The target is the Arm DNA-binding domain-containing protein from Prevotella dentalis.

Target sequence: MTSMQTQLFISAITCNFNLRRPKVDKPTNVYCVIYQNGKQHYFATGLKVMPEQWNKKKQIAMVSNTLTTLDNRNNNILNDKIKQLKGYYQEYIDYLCNNPDDTDKLYKFIYRDI

Starting minibinder sequence: GSVAYLDRELIGKNPIRLRLRARGLEINHYIPKSSIQSIEDLEDHIEFFIEQVEKLRREGRITEEEYREMVRLLREELEELKAEFRAQ

Predicted complex (target, then binder):
Amino acid sequence: MTSMQTQLFISAITCNFNLRRPKVDKPTNVYCVIYQNGKQHYFATGLKVMPEQWNKKKQIAMVSNTLTTLDNRNNNILNDKIKQLKGYYQEYIDYLCNNPDDTDKLYKFIYRDI
Amino acid sequence: GSVAYLDRELIGKNPIRLRLRARGLEINHYIPKSSIQSIEDLEDHIEFFIEQVEKLRREGRITEEEYREMVRLLREELEELKAEFRAQ
């Protein structure tokens, strides 16, 4: 059952991708950060990116002909993971719409491949 | 009694969930085993969590006593995680 309070609660949930150390000169961990009902959830993705190759506004890694083949390959892997995790997050949001009281399932959606 | 609590959950042995709680406040940090390739990775994960706790103190959302207990708990947990990593 979905109510006005449930829709407001669900609409306030956010998902962002942040760097562990955005100003270092070496690869740094990328975290998926979800805020839900006053609770903070930090999910380590297990993937790293050079901070200068991170697009902060779009929250994705850069891929261009000015980067090495290896850097572009790693950055594409990270971007695929980000897209995948955003998809899992959306599935969790859809789940909450149909199961509004079952609010502790987030990690099962984010880490389904573990 | 303690003013803050840290629970560790091993969700099917992977990921590690660290849940820090105080006065209706809850912060969860999920660390998959694949993100831990060295002791330095463990230190980085825990220092990240400590930085979030420091932010809460700066924002006035926790007291100095709660902050000190949270940091103490996280540093104790780090030493336990290091011991487990070295035993593998």

All structures and binding outcomes described here are computed predictions, and none has been measured in an experiment.

Round 1 changes N to R at position 28, in the binder's third strand. N28 rests against target H41 and forms backbone hydrogen bonds with target Q40 and Y42. The substitution is predicted to be very harmful. R28 keeps these contacts and adds a salt bridge to target D104, but it lies near the positive target K39, and binder E26 loses its backbone bond to target Q40. The long, charged side chain may disturb the strand pairing. The starting design remains the parent sequence, on which substitutions are made until a variant improves on it.

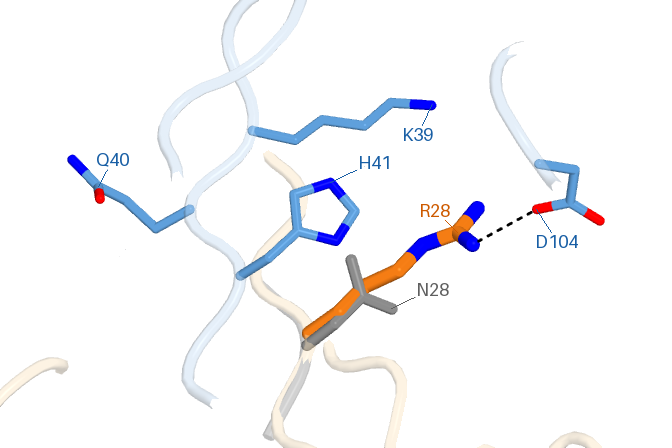
N to R at position 28, with the old side chain in gray, the new one in orange, and target K39, Q40, H41 and D104 in blue. The close-ups each come from a single predicted structure, whose polar contacts are dashed; the text goes by what most predictions agree on, which may be fewer bonds.

Round 2 changes Y to F at position 30. On the same strand, Y30 hydrogen-bonds to target H41, nestles against target H41, F43, Y107 and Y111, and pairs its backbone with target Y42 and A44. Computed binding goes down. Lacking the hydroxyl, F30 keeps the backbone pairing and the other aromatic neighbors but loses H41, which suggests that reaching this histidine matters.

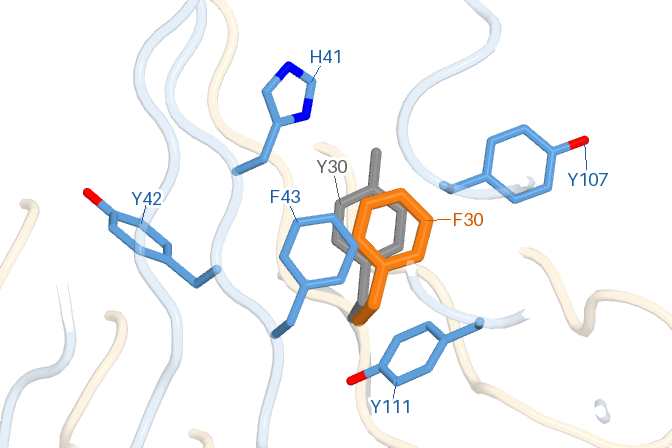
Y to F at position 30, beside target H41, Y42, F43, Y107 and Y111.

Round 3 combines N to K at position 28 with Y to E at position 30. Both original residues touch target H41 and pair with the target strand. Predicted binding is greatly reduced. No reliable bound arrangement emerges, so there are no new contacts to interpret.

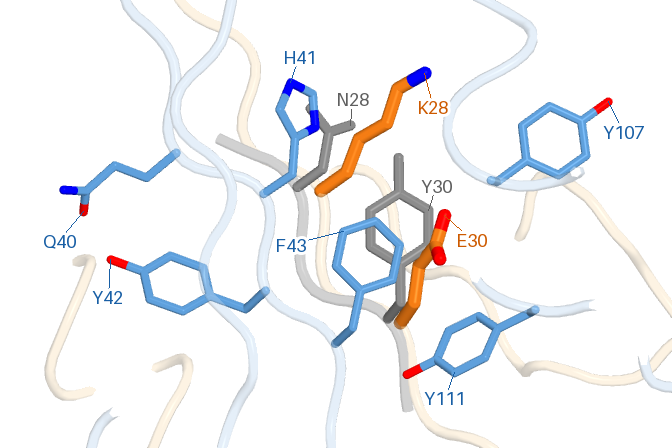
N to K at position 28 and Y to E at position 30, with target Q40, H41, Y42, F43, Y107 and Y111.

Round 4 changes F to Y at position 48, in the binder's first helix, where F48 lies against target R20, Y31 and Y42. The variant is predicted to bind better and becomes the parent sequence. Y48 touches the same residues. A hydroxyl may suit these partly polar surroundings, but the contacts do not explain the gain.

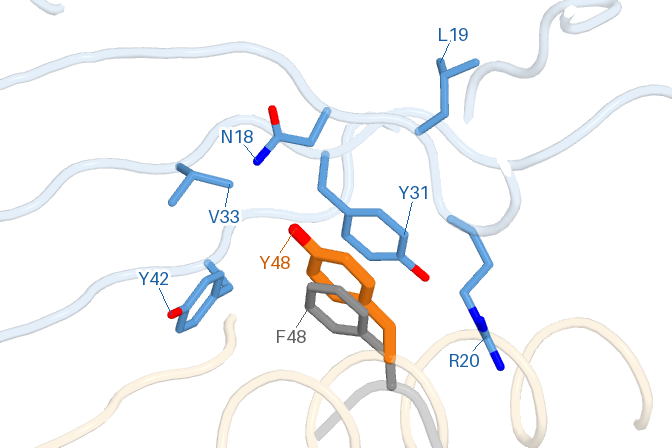
F to Y at position 48, among target N18, L19, R20, Y31, V33 and Y42.

Round 5 changes N to K at position 28, where the asparagine touches target H41 and hydrogen-bonds to the backbone of target Q40. Computed binding goes down sharply. K28 retains the backbone pairing but loses both side-chain contacts, and binder E26 again loses its backbone bond to Q40. Compact asparagine seems to fit here better than a long, positive residue.

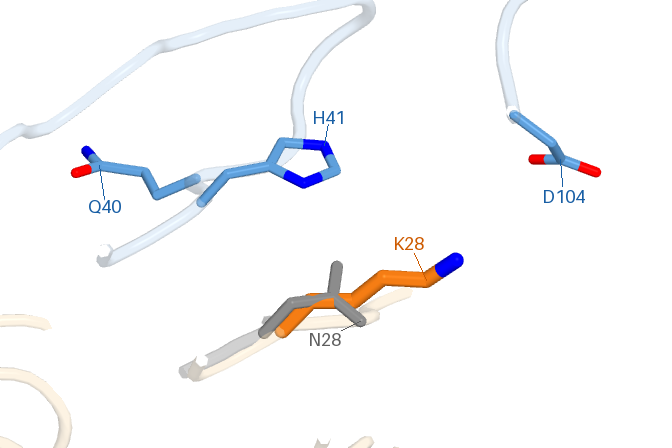
N to K at position 28, near target Q40, H41 and D104.

Round 6 changes E to F at position 26 and P to R at position 32, both in the third strand. E26 touches target K39 and pairs with target Q40, while P32 sits against target A44 and Y111. Predicted binding is essentially unchanged, and the parent sequence stays. F26 only grazes its neighbors, whereas R32 contacts target Y111 and I114. New contacts elsewhere, including binder D41 with target N29, may offset the losses.

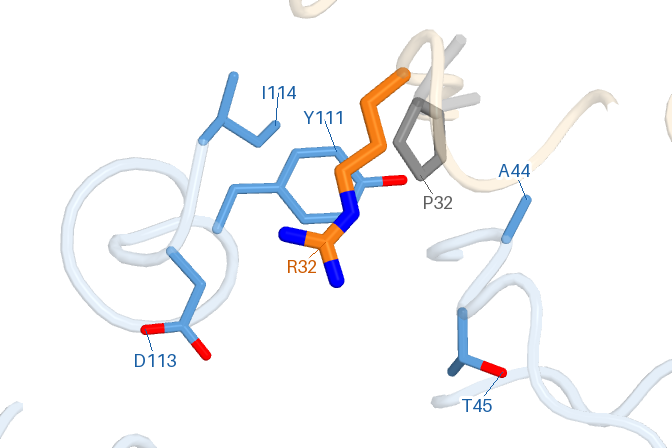
P to R at position 32, with target A44, Y111 and I114.

Round 7 changes H to Y at position 29 and S to A at position 35. Binder H29 contacts target Y31 and Y42 and hydrogen-bonds to the latter's backbone; S35, in a loop, brushes target A44 and G46. The pair is predicted to be helpful, and both substitutions are carried forward. Y29 keeps only the packing with Y42, A35 remains peripheral, and binder R17 now meets target Y107. These contacts offer no clear explanation, and neither substitution can be credited alone.

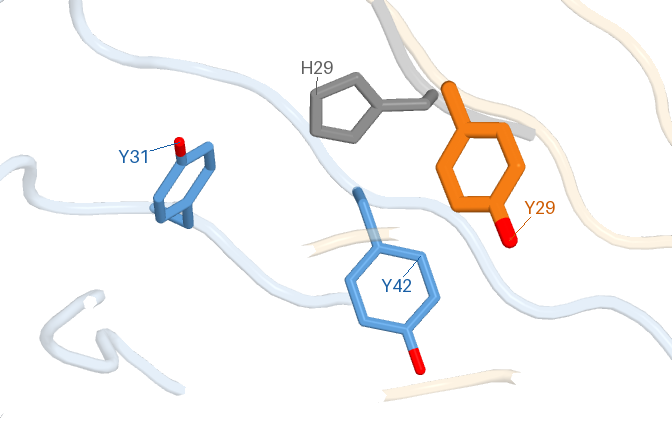
H to Y at position 29, next to target Y31 and Y42.

Round 8 changes N to S at position 14, N to L at position 28, D to N at position 44 and L to F at position 56. N14 touches target I114, N28 touches target H41, and L56 skims target Q40. Helix residue D44 forms salt bridges with target R20 and R21. The set is predicted to weaken binding greatly. N44 keeps only a hydrogen bond to R20, and although L28 packs against target K39 and H41, binder E26 loses its backbone bond to Q40. Position 28 is a plausible contributor, but its effect is not isolated.

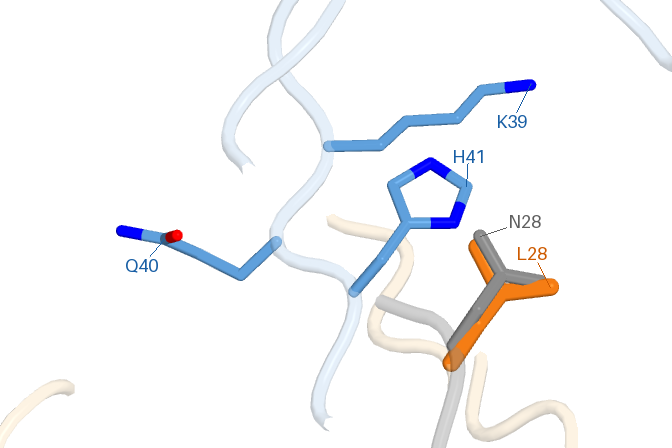
N to L at position 28, alongside target K39, Q40 and H41.

Round 9 changes S to R at position 2, E to T at position 9, P to A at position 15 and Y to L at position 29. S2 and E9 have no lasting target contact, P15 touches target Y111, and Y29 touches target Y42. Computed binding goes up, and all four enter the parent sequence. A15 retains Y111, L29 reaches target Y31 as well as Y42, and binder N28 gains hydrogen bonds to target Q40 and H41. Leucine may fit the tyrosines better, or removing proline may relax the second strand.

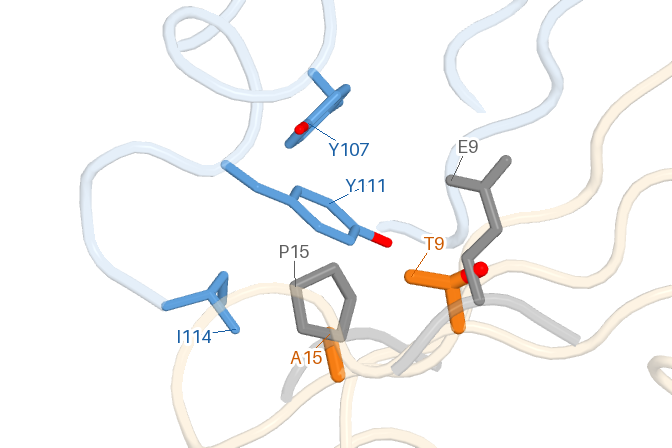
P to A at position 15 and E to T at position 9, with target Y107, Y111 and I114.

Round 10 changes E to L at position 26, I to A at position 27, I to P at position 31 and R to A at position 61. E26 forms a salt bridge with target K39, I27 lies against target Q40 and Y42, and I31 and R61 make only glancing contact. The variant is predicted to bind much worse and cannot be placed reliably on the target. Proline, which lacks a backbone NH and fits strands poorly, may distort the third strand, though the other substitutions could also contribute.

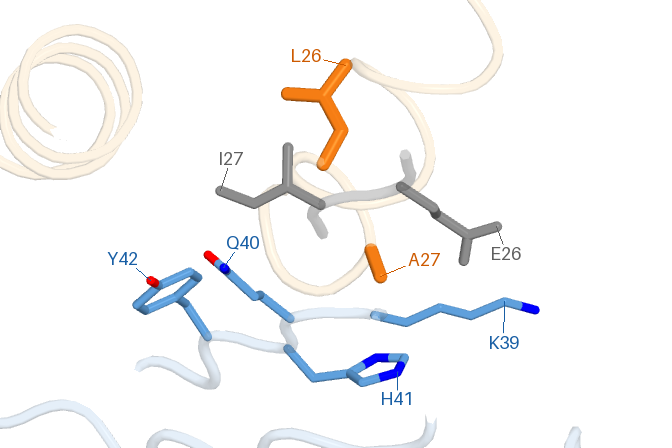
E to L at position 26 and I to A at position 27, overlaid on the parent sequence's pose beside target K39, Q40, H41 and Y42.

Round 11 changes Y to M at position 30, E to Q at position 40, E to N at position 47 and Y to F at position 48. Y30 occupies the aromatic patch beside target H41, Y48 touches target R20, Y31 and Y42, and the glutamates are peripheral. The combination is predicted to be harmless but is not kept. M30 preserves the tyrosine's packing, including H41, and F48 keeps its neighbors. Packing on H41 may therefore matter more than hydrogen bonding to it, although the accompanying substitutions blur the comparison.

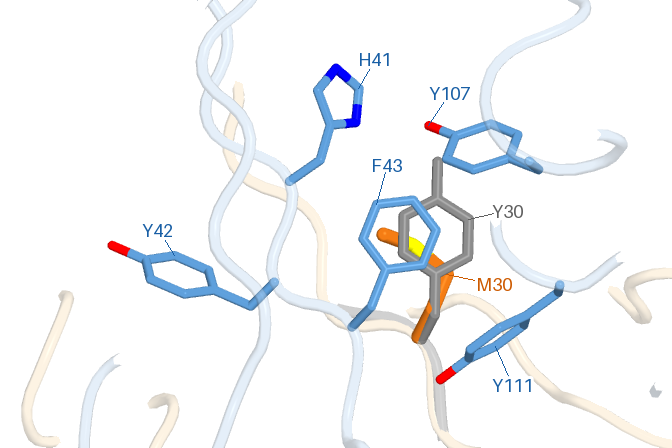
Y to M at position 30, among target H41, Y42, F43, Y107 and Y111.

Round 12 changes Y to A at position 48 and R to K at position 61. Y48 rests on target R20, Y31 and Y42, and loop residue R61 grazes target G38 and Q40. Predicted binding is about the same, so the parent sequence stands. A48 contacts target R20, R21 and Y31, while binder D44 gains a salt bridge to target K26. The helix may adjust enough to do without the ring.

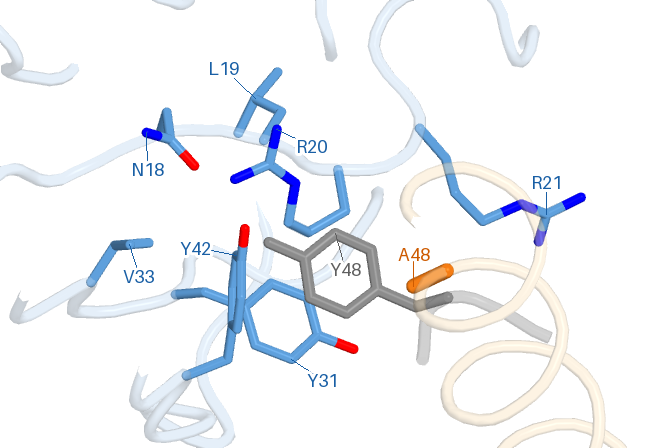
Y to A at position 48, with target R20, R21, Y31 and Y42.

Round 13 changes A to Y at position 15 and Y to Q at position 48. A15 touches target Y111, and Y48 touches target R20, Y31 and Y42. Together they are predicted to be very harmful. Y15 adds contact with target I114, Q48 loses Y42, and binder N28 loses its side-chain bond to target Q40. Since alanine also gives up Y42 without penalty, bulk at 15 or a polar amide at 48 is a likelier cause.

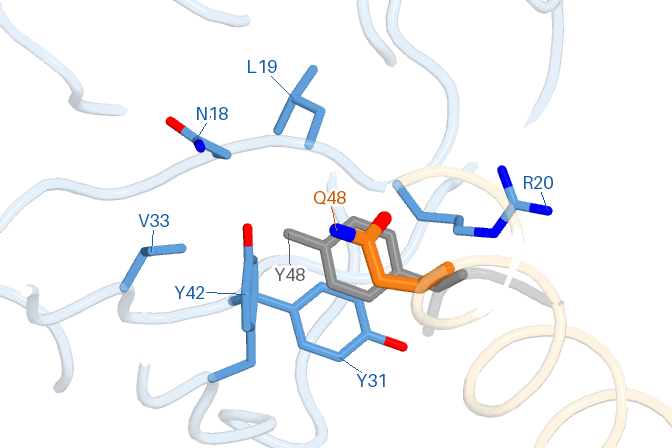
Y to Q at position 48, near target R20, Y31 and Y42.

Round 14 changes R to K at position 19, I to L at position 31, D to E at position 41 and Q to F at position 52. R19 and I31 have little or no target contact; in the helix, D41 forms a salt bridge with target K48 and Q52 touches target Y42. Computed binding holds steady, and the set is not adopted. E41 keeps the bridge and bonds to target N29, while F52 touches target Q40 and Y42. Preserving the charge and packing probably explains the tolerance.

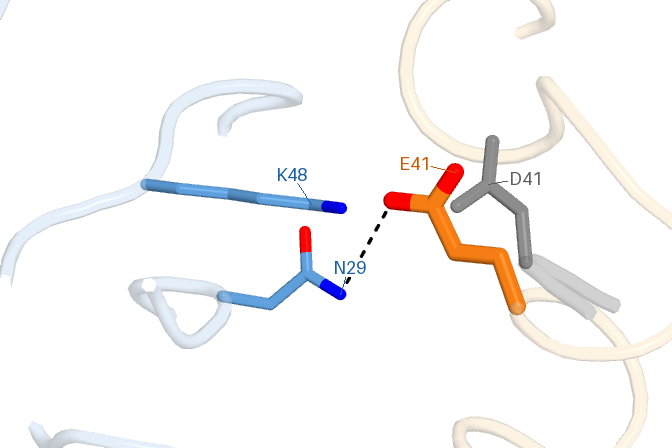
D to E at position 41, with target N29 and K48.

Round 15 changes N to Q at position 28 and Y to D at position 30. Both original side chains pack against and hydrogen-bond to target H41. Predicted binding is strongly reduced. Q28 still engages H41, but D30 loses it and target Y107, and binder E26 loses its backbone bond to target Q40. A short carboxylate probably suits the aromatic patch poorly, and the longer amide may add strain.

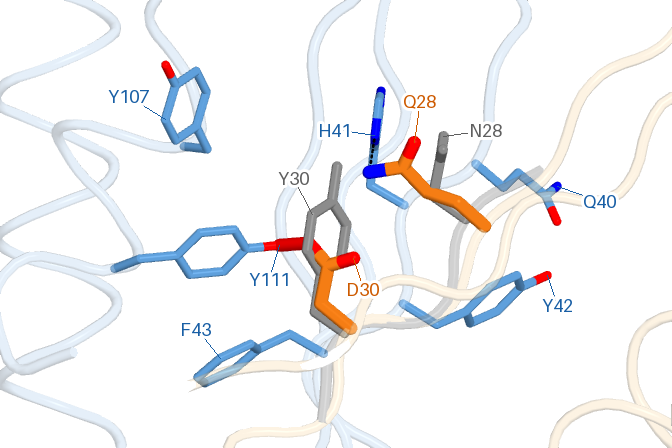
N to Q at position 28 and Y to D at position 30, beside target Q40, H41, Y42, F43, Y107 and Y111.

Round 16 changes R to L at position 17 and D to L at position 44. R17 brushes target Y107, while D44 forms a salt bridge with target R20 and a hydrogen bond with target N29. The pair is predicted to be harmless, leaving the parent sequence as it is. Neither leucine makes much contact, but binder Y48 picks up target N18 and L19. The aspartate's interactions appear dispensable or readily compensated.

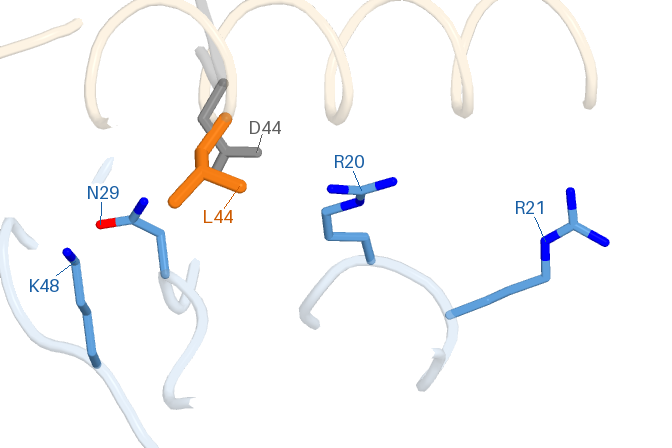
D to L at position 44, near target R20, R21, N29 and K48.

Round 17 changes E to Q at position 26, where the glutamate forms a salt bridge with target K39 and pairs with target Q40. Predicted binding is effectively unchanged, and the substitution is not kept. Q26 loses the bridge but still touches K39 and makes backbone bonds with target G38 and Q40, suggesting that the charge is not required.

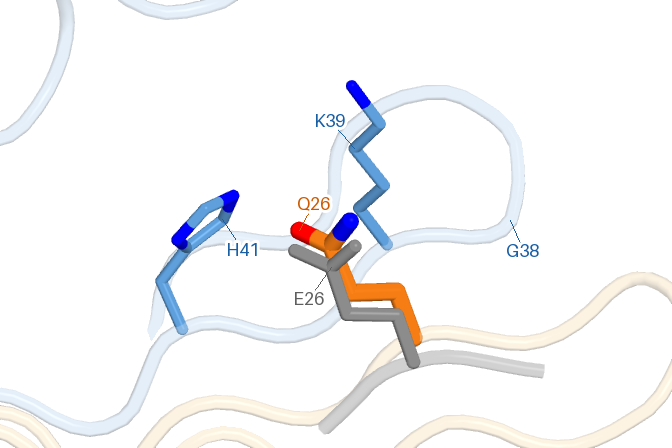
E to Q at position 26, with target G38, K39 and H41.

Round 18 changes Y to E at position 30, replacing the ring that lies against target H41, F43, Y107 and Y111. This is predicted to weaken binding greatly. E30 keeps the backbone pairing but loses H41 and Y107. Backbone bonds apparently cannot make up for lost packing and a charge placed among aromatic rings.

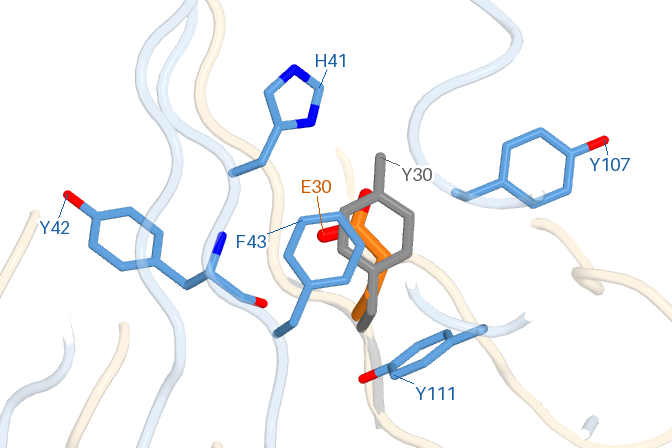
Y to E at position 30, among target H41, Y42, F43, Y107 and Y111.

The best design is the parent sequence established in round 9, which is predicted to bind far better than the start. It carries S to R at position 2, E to T at position 9, P to A at position 15, H to L at position 29, S to A at position 35 and F to Y at position 48.

Final sequence: GRVAYLDRTLIGKNAIRLRLRARGLEINLYIPKSAIQSIEDLEDHIEYFIEQVEKLRREGRITEEEYREMVRLLREELEELKAEFRAQ

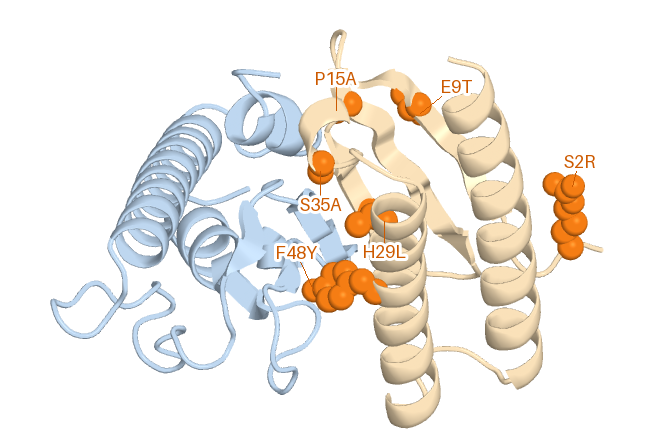
The final complex, with the target in pale blue, the binder in pale orange and side chains that differ from the start as orange spheres.

The predictions favor a binder whose strand at positions 26 to 30 pairs with the backbone of target Q40, Y42 and A44. At position 28 they favor small, neutral asparagine, which bonds to target Q40 and H41. At position 30 they favor a large, uncharged side chain that reaches target H41 as well as F43, Y107 and Y111: tyrosine does so, and methionine is tolerated in one combination. Leucine at 29, against target Y31 and Y42, and alanine at 15, against target Y111, belong to a favorable set, though neither is tested alone.

The binder's helix appears more forgiving. Tyrosine at 48 is favored over phenylalanine in a direct comparison, yet alanine is tolerated in combination. Either acidic residue at 41 pairs with target K48, while the charge at 44, like that at strand position 26, seems optional. The predictions argue against long, positive residues at 28 and against acidic residues or loss of the target H41 contact at 30. Less certainly, they also disfavor a proline at 31 combined with reduced packing at 27, and tyrosine at 15 combined with glutamine at 48.